# Interface changes in a minibinder against DNA polymerase III subunit chi

The target is subunit chi of DNA polymerase III, the enzyme that replicates the bacterial chromosome. The sequence shown may cover only one domain.

Target sequence: MARIDFYILPDTTLEARLQFACKLAETIYRKGYRLHLHCEDKPLAEQADEALWGFRGDAYLPHALEDSDMAESVPITLGWQQLPMPTEETALLNLHSDIPEGVERFARIAEIINQHQQVLVAKRACWQRYKELGHEVVPHKLG

Starting design, a 78-residue minibinder: MLSRKKKRWLRRLRRLEKLVKGAEKAARRLFKRVRFAVRVTDDYERVRERLLYLKLLAEKQGLTDAVKEILELIKELQ

Predicted structure:
């Protein structure tokens, strides 16, 4: 049984969703947890990578794509393939439309839902599936 | 008005800038974050953290002179 936090945004854009993902990543990092962002594909991971560099002009969150030489050396990784086997307590931020295999390896799972129809439909399905699997699902309505 | 220690430290930082000029994008971006933290916040822990990650990037790129300069900068933050 894991805790799944659903953050419900009022916006419809990927930009807003990624901006919130960066703010959440900063919070997780400051608490001392490692973080893995799970993306649909490499182009989305690259967009999230750029967002982490730019979400606040003076910020630096140490991060790397999963295929980078730096991936083993930073607290924040971005992937689009099979979930890693974490060696330390790690949070998962799921930017993929589905629940990936191996989600139970992670201490906390964060889901970001917004009002874009495709995201809303996919994440409502994830919500129902998490509950069916016996996980604690906690909503956070923003906005 | 900067202290003598901070003026010396800033000279080392300018030397580091030249040494990372040809580095990959991530290293150049991180260097800008180091420079900004020094100039604006005077937050030693934030500067140290950024320098440590810049050292890792420099090591992976084989920039041995930059690594040496970064180590001196870290040593002098006390």
């Amino acid at each position: 049984m894991a805790r799944i936090d659903f953050y419900i945004l009022p916006d419809t854009t990927l930009e807003a969703r990624l901006q919130f993902a960066c703010k959440l990543a900063e919070t997780i990092y400051r608490k001392g947890y490692r973080l893995h962002l799970h993306c649909e594909d490499k182009p989305l991971a690259e967009q999230a990578d750029e967002a982490l560099w730019g979400f606040r002009g003076d910020a630096y969150l140490p991060h790397a794509l999963e295929d980078s030489d730096m991936a083993e050396s930073v607290p924040i990784t971005l992937g689009w393939q099979q979930l890693p086997m974490p060696t330390e307590e790690t949070a998962l931020l799921n930017l993929h439309s589905d629940i990936p295999e191996g989600v139970e390896r992670f201490a906390r799972i964060a889901e970001i839902i917004n009002q874009h129809q495709q995201v809303l439909v996919a994440k409502r399905a994830c919500w129902q599936r998490y509950k069916e699997l016996g996980h604690e699902v906690v909503p956070h309505k923003l906005g | 008005m900067l202290s003598r220690k901070k003026k010396r430290w800033l000279r080392r930082l300018r030397r580091l800038e030249k040494l990372v000029k040809g580095a990959e994008k991530a290293a150049r971006r991180l260097f800008k974050r180091v420079r900004f933290a020094v100039r604006v916040t005077d937050d030693y822990e934030r500067v140290r953290e950024r320098l440590l990650y810049l050292k890792l990037l420099a090591e992976k790129q084989g920039l041995t002179d930059a690594v040496k300069e970064i180590l001196e900068l870290i040593k002098e933050l006390q």

The site combines target Tyr29, Glu50 and Trp53, in helices, with loops that include target Asp58, Ala59, Tyr60, Pro62, Asp69, Met70 and Val74. The binder faces it with helix 2 (positions 29, 30, 33 and 36) and helix 3 (49, 50, 53, 56, 57 and 60).

All structures and outcomes are computational predictions, untested by experiment. Each variant is made from the current lead, the best design so far. Residues belong to the binder unless marked as the target's.

## 1. Arg33Thr and Arg50Asp

Arg33 hydrogen-bonds to the backbone of target Trp53 and Ala59, Arg50 to that of target Asp58, and both touch target Tyr60. In silico, the variant looks like a large downgrade. It has no reliable pose, possibly because the shorter side chains cannot reach the loop.

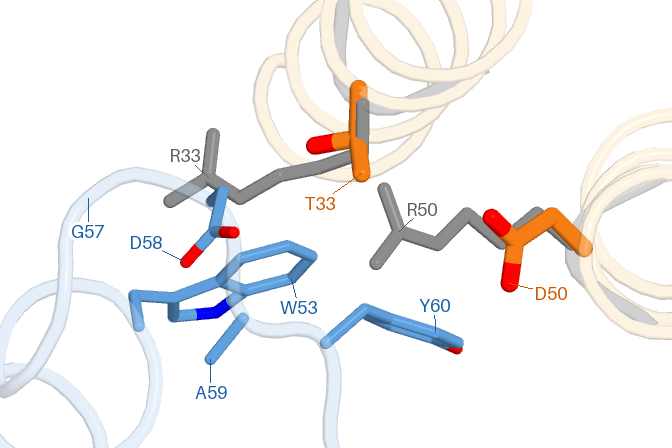
Arg33Thr and Arg50Asp on the lead's pose, with old side chains gray, new ones orange, and target Trp53, Asp58 and Tyr60 blue. Each close-up shows one of several predicted models, with close polar atoms joined by dashes; the discussion ignores those that don't recur across predictions.

## 2. Tyr53Asn and Leu56Asn

Tyr53 lies against target Tyr60, Pro62 and Val74, and Leu56 against target Met70. This variant is predicted to bind far more weakly than the current lead. Its placement is uncertain, but small polar asparagines probably suit this nonpolar surface poorly.

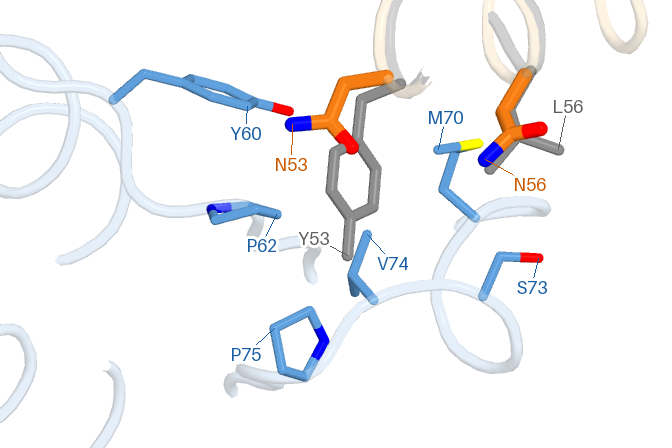
Tyr53Asn and Leu56Asn on the lead's pose, with target Tyr60, Pro62 and Met70.

## 3. Arg29Tyr and Lys60Phe

Arg29 forms a salt bridge with target Glu50 and rests on target Trp53, while Lys60 touches target Asp69 and Met70. The expected effect on affinity is strongly detrimental. No dependable pose emerges; removing positive charges beside acidic target residues may be responsible.

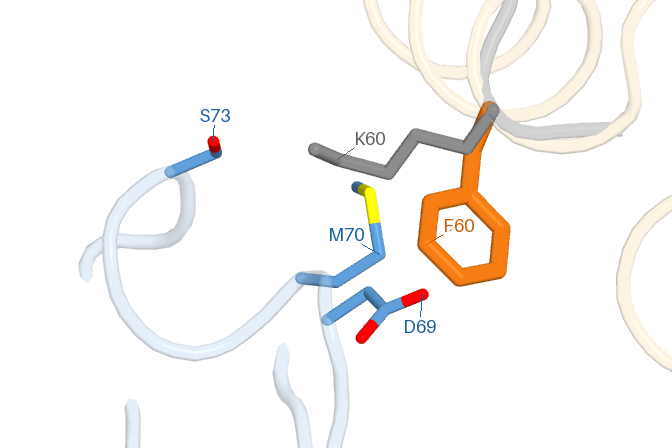
Lys60Phe on the lead's pose, with target Asp69 and Met70.

## 4. Arg33Trp and Glu49Ile

Arg33 bonds to the target backbone, and Glu49 hydrogen-bonds to target Tyr29. Under these changes, predicted affinity falls sharply. The binding geometry is unresolved, though tryptophan may crowd the loop and isoleucine cannot keep the hydrogen bond.

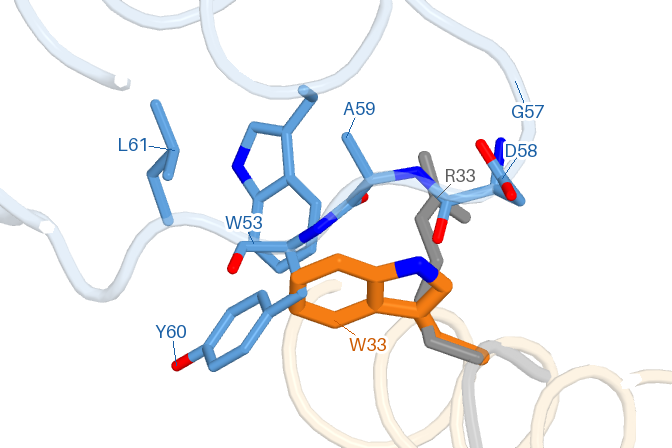
Arg33Trp on the lead's pose, with target Trp53, Ala59 and Tyr60.

## 5. Ala26Leu and Leu57Tyr

Ala26, in helix 2, only grazes target Trp53, and Leu57 touches target Met70. Computationally, this is a major downgrade. With no trustworthy pose, contacts cannot show which larger side chain is at fault.

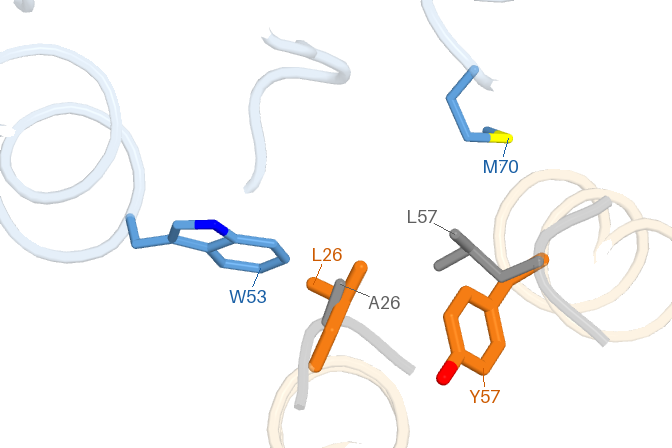
Ala26Leu and Leu57Tyr on the lead's pose, with target Trp53 and Met70.

## 6. Arg29Val and Tyr53Phe

Arg29 pairs with target Glu50, and Tyr53 covers the patch around target Pro62. Modelled binding is much weaker than the current lead's. The pose is uncertain; the lost charge is a plausible cause, although the tyrosine hydroxyl could also matter.

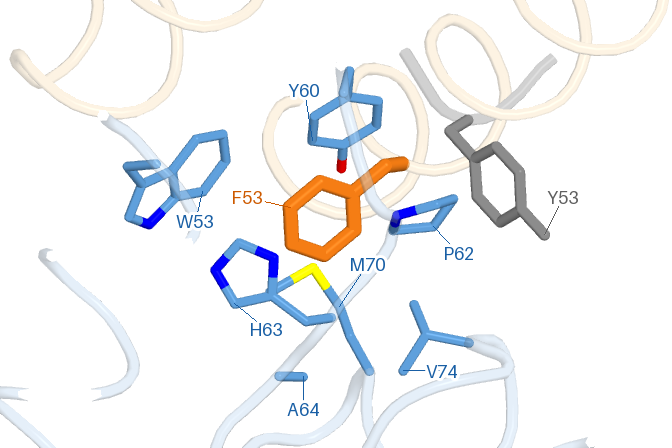
Tyr53Phe with target Tyr60, Pro62 and Val74.

## 7. Ala26Trp and Arg29His

Ala26 just reaches target Trp53, which Arg29 leans on while pairing with target Glu50. The predicted effect on affinity is very harmful. The binder cannot be placed reliably, perhaps because tryptophan needs too much room or mostly neutral histidine cannot sustain the salt bridge.

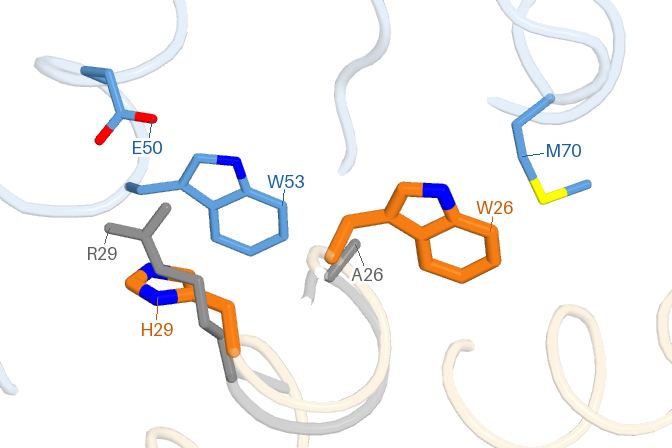
Ala26Trp and Arg29His with target Glu50, Trp53 and Met70.

## 8. Arg29Lys and Glu49Gln

Arg29 and Glu49 make polar contacts with target Glu50 and Tyr29, respectively. With these changes, computed affinity drops steeply. Both are conservative, and there is no credible pose to explain the size of the loss.

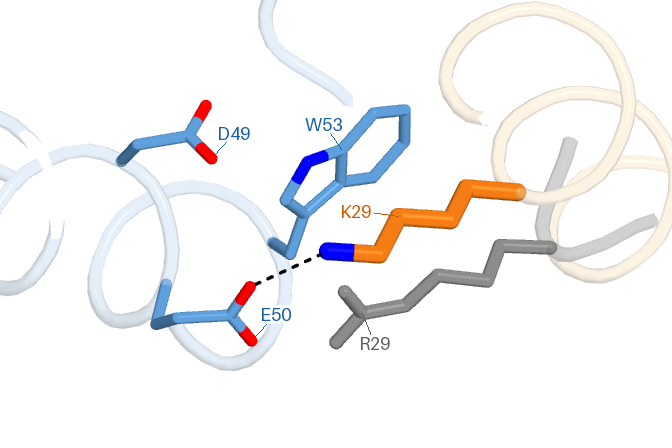
Arg29Lys with target Asp49, Glu50 and Trp53.

## 9. Arg29Leu and Arg50Gln

Arg29 reaches target Glu50, and Arg50 the backbone of target Asp58. In silico, the pair looks like a severe downgrade. No pose is well supported; the loss of positive charge may weaken attraction to this acidic region.

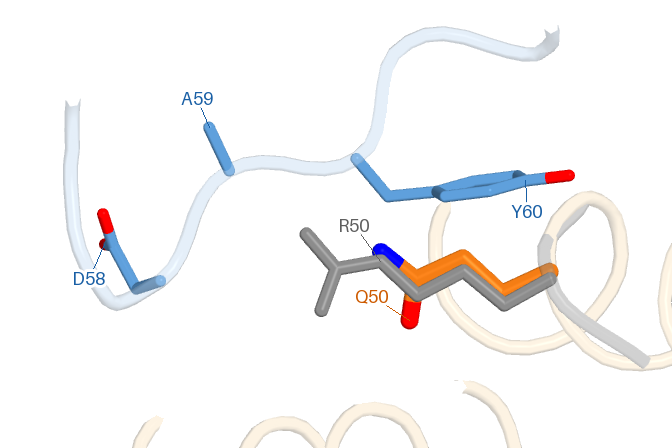
Arg50Gln on the lead's pose, with target Asp58, Ala59 and Tyr60.

## 10. Arg50Gln and Tyr53Phe

Both original residues touch target Tyr60, and Arg50 also bonds to the loop backbone. The variant is expected to bind much less strongly than the current lead. Its geometry is uncertain, but glutamine's shorter reach or the missing hydroxyl could loosen the interface.

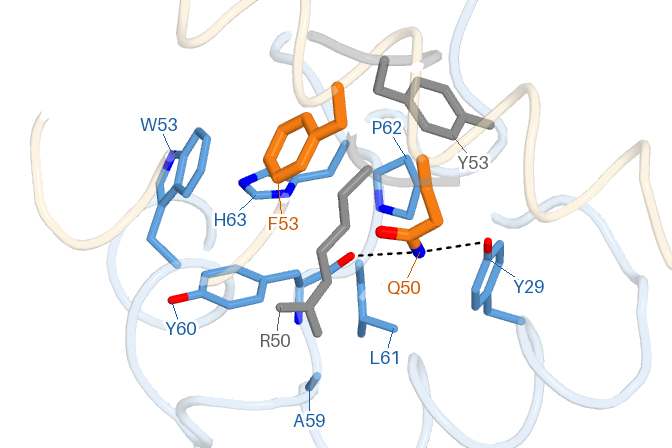
Arg50Gln and Tyr53Phe with target Ala59, Tyr60 and Pro62.

## 11. Arg46Asn and Tyr53Leu

Arg46, in helix 3, has no persistent target contact, whereas Tyr53 meets target Tyr60, Pro62 and Val74. The computed effect on affinity is highly unfavorable. No clear pose results; leucine may cover this patch less well than a ring, though Arg46's charge could also contribute.

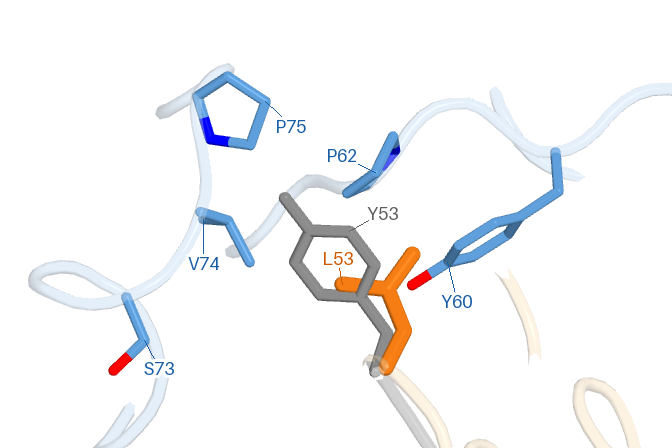
Tyr53Leu on the lead's pose, with target Tyr60, Pro62 and Val74.

## 12. Arg33Leu and Leu57Tyr

Arg33 bonds to the backbone of target Trp53 and Ala59, and Leu57 rests on target Met70. Under these changes, predicted affinity rises greatly, and both carry forward into the new lead.

Leu33 gives up the hydrogen bonds and nestles against target Trp53 and Tyr60. Tyr57 keeps the contact with target Met70, and Ala26 now settles against target Trp53. Better nonpolar packing is a plausible reason, but neither change is isolated. Leu57Tyr also appears in variant 5, so it does not guarantee a gain.

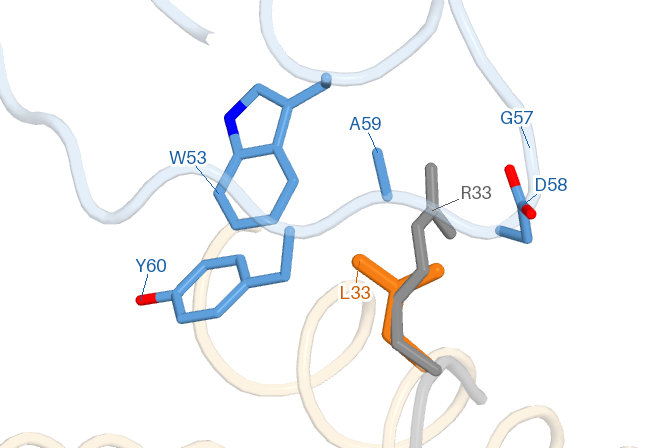
Arg33Leu with target Trp53, Ala59 and Tyr60.

## 13. Arg29Ala and Leu56Val

Arg29 contacts target Glu50 and Trp53, and Leu56 target Met70. In the computed comparison, this is a large downgrade. The pose is unreliable; shortening both side chains probably sacrifices the salt bridge and some packing.

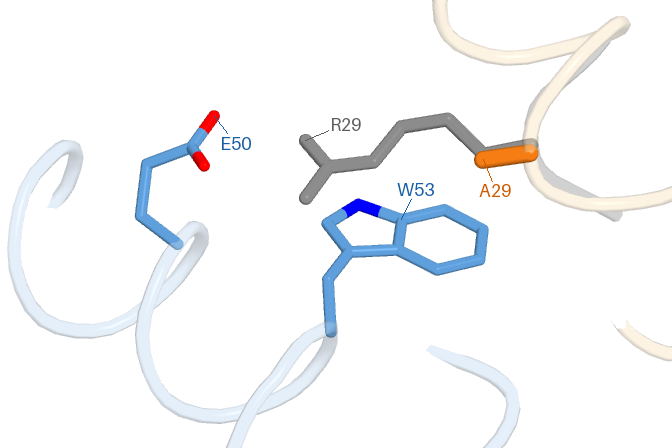
Arg29Ala on the lead's pose, with target Glu50 and Trp53.

## 14. Leu33Lys and Leu52Arg

Leu33 sits against target Trp53 and Tyr60, while Leu52, in helix 3, makes no lasting target contact. This variant is predicted to bind more strongly than the current lead and replaces it, keeping both changes.

Lys33 hydrogen-bonds to the backbone of target Trp53, Gly57 and Ala59 and lies along target Trp53, Ala59 and Tyr60, although Ala26 loses its contact. Lysine may fit because its hydrocarbon stem covers the rings while its amine reaches backbone carbonyls. Arg52 gains no stable contact, but could help indirectly through its charge.

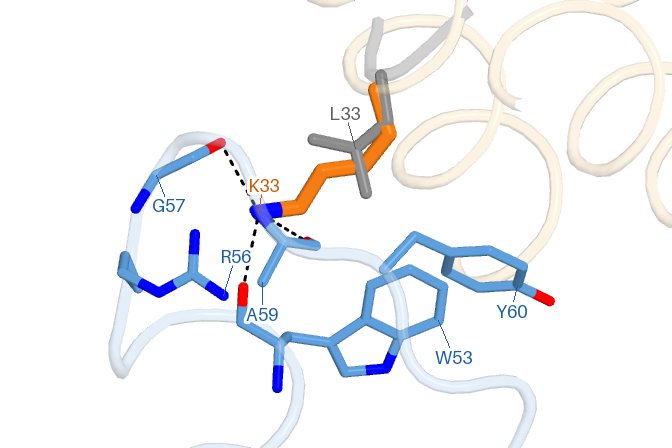
Leu33Lys with target Trp53, Gly57, Ala59 and Tyr60.

## 15. Arg29Glu and Lys33Leu

Arg29 pairs with target Glu50, and Lys33 bonds to the target backbone. The expected effect on affinity is severely detrimental. No convincing pose remains. Because the previous lead accommodates Leu33, repulsion between Glu29 and target Glu50 is the likelier main cause.

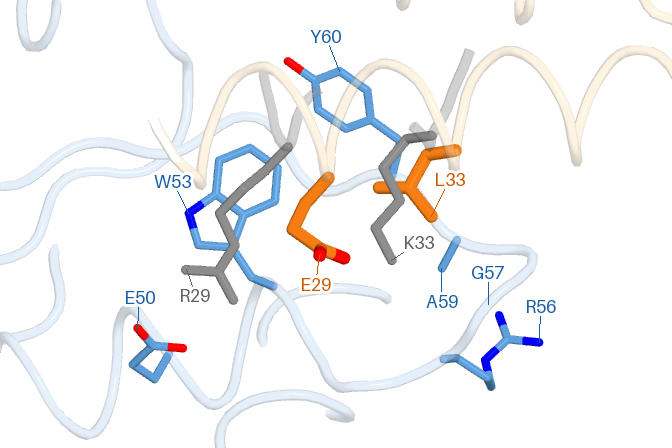
Arg29Glu and Lys33Leu with target Glu50, Trp53 and Tyr60.

## 16. Leu56Tyr and Tyr57Lys

Leu56 and Tyr57 both lie against target Met70. With this pair, modelled affinity goes far down. The arrangement is uncertain, but extra bulk at 56 or charge at 57 may disturb packing around the methionine.

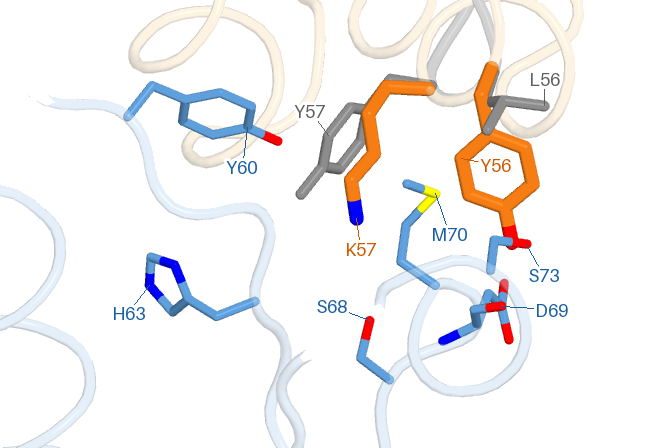
Leu56Tyr and Tyr57Lys on the lead's pose, with target Tyr60, Asp69 and Met70.

## 17. Tyr53Arg and Lys60His

In the current lead, Tyr53 touches target Tyr60, Pro62, Val74 and Pro75, and Lys60 touches target Asp69 and Met70. In silico, the variant looks like a steep downgrade.

Arg53 keeps target Tyr60 and Pro62 and hydrogen-bonds to the backbone of target Ser73, but loses target Val74 and Pro75. His60 retains only target Met70, while Lys33 adds a backbone bond to target Arg56. The new bonds apparently do not repay the lost packing.

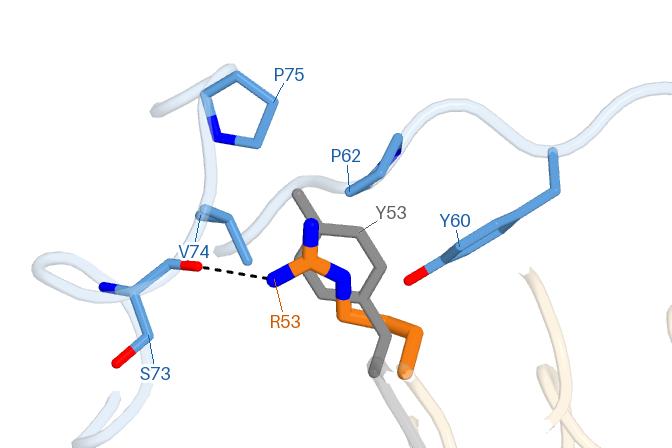
Tyr53Arg with target Tyr60, Pro62, Ser73, Val74 and Pro75.

## 18. Arg29Lys and Arg50Asp

Arg29 contacts target Glu50 and Trp53, while Arg50 bonds to the backbone of target Asp58 and touches target Tyr60. Predicted binding is weaker than the current lead's.

Lys29 preserves the salt bridge and packing. Asp50 still touches target Tyr60 but loses the backbone bond, and Glu49 loses its bond to target Tyr29. This suggests position 50 as the main cause, since aspartate cannot donate that hydrogen bond and brings negative charge near target Asp58.

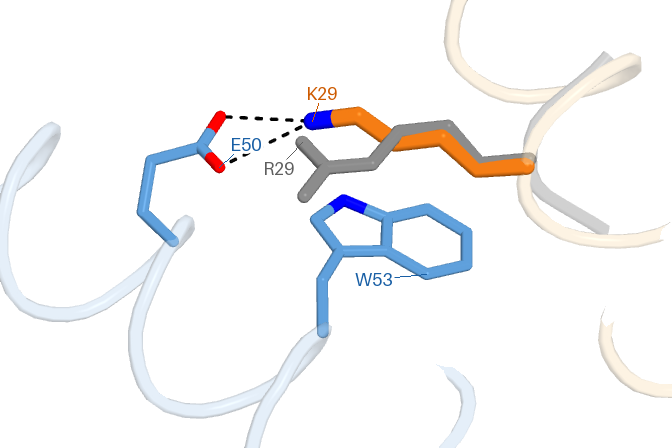
Arg29Lys with target Glu50 and Trp53.

## 19. Arg50Gln and Tyr53Glu

Arg50 holds the backbone of target Asp58, and Tyr53 spans the patch around target Pro62 and Val74. The modelled effect on affinity is strongly negative. No reliable pose is found; glutamate probably suits the nonpolar patch poorly, and glutamine may fall short of the loop.

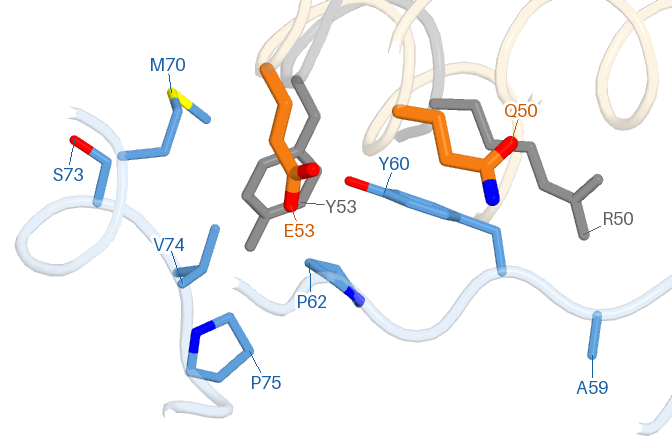
Arg50Gln and Tyr53Glu on the lead's pose, with target Tyr60, Pro62 and Val74.

## The final design and what the target favors

Variant 14 is the best overall and is predicted to bind far better than the start, with a confidently modelled interface. Its net changes are Arg33Lys, Leu52Arg and Leu57Tyr.

Final sequence: MLSRKKKRWLRRLRRLEKLVKGAEKAARRLFKKVRFAVRVTDDYERVRERLRYLKLYAEKQGLTDAVKEILELIKELQ

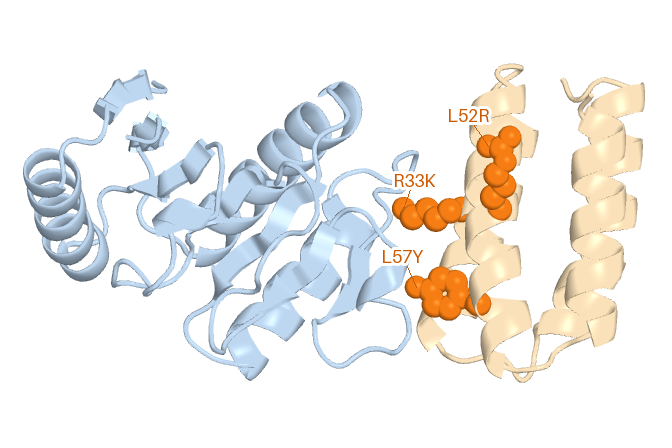
The final complex, with the target pale blue, the binder pale orange and side chains that differ from the start as orange spheres.

On helix 2, the predictions favor long, positive side chains. Lys25 and Arg29 form salt bridges with target Glu50, and Lys33 combines backbone hydrogen bonds with packing against target Trp53 and Tyr60. Leucine is also workable at 33. Leu30 adds nonpolar contact with the same rings, and Phe36 rests on target Asp58.

On helix 3, they favor Glu49 as a hydrogen-bond partner for target Tyr29, Arg50 as a long donor to the loop backbone, and aromatic Tyr53 over target Tyr60, Pro62, Val74 and Pro75. Leu56, Tyr57 and the stem of Lys60 supply nonpolar surface around target Met70.

Because the changes come in pairs, preferences at single positions remain inferences. Taken together, the predictions argue against removing or reversing the positive charge at 29 or 50, adding bulk at 26, and replacing the packing residues at 53, 56 or 57 with small polar or charged ones.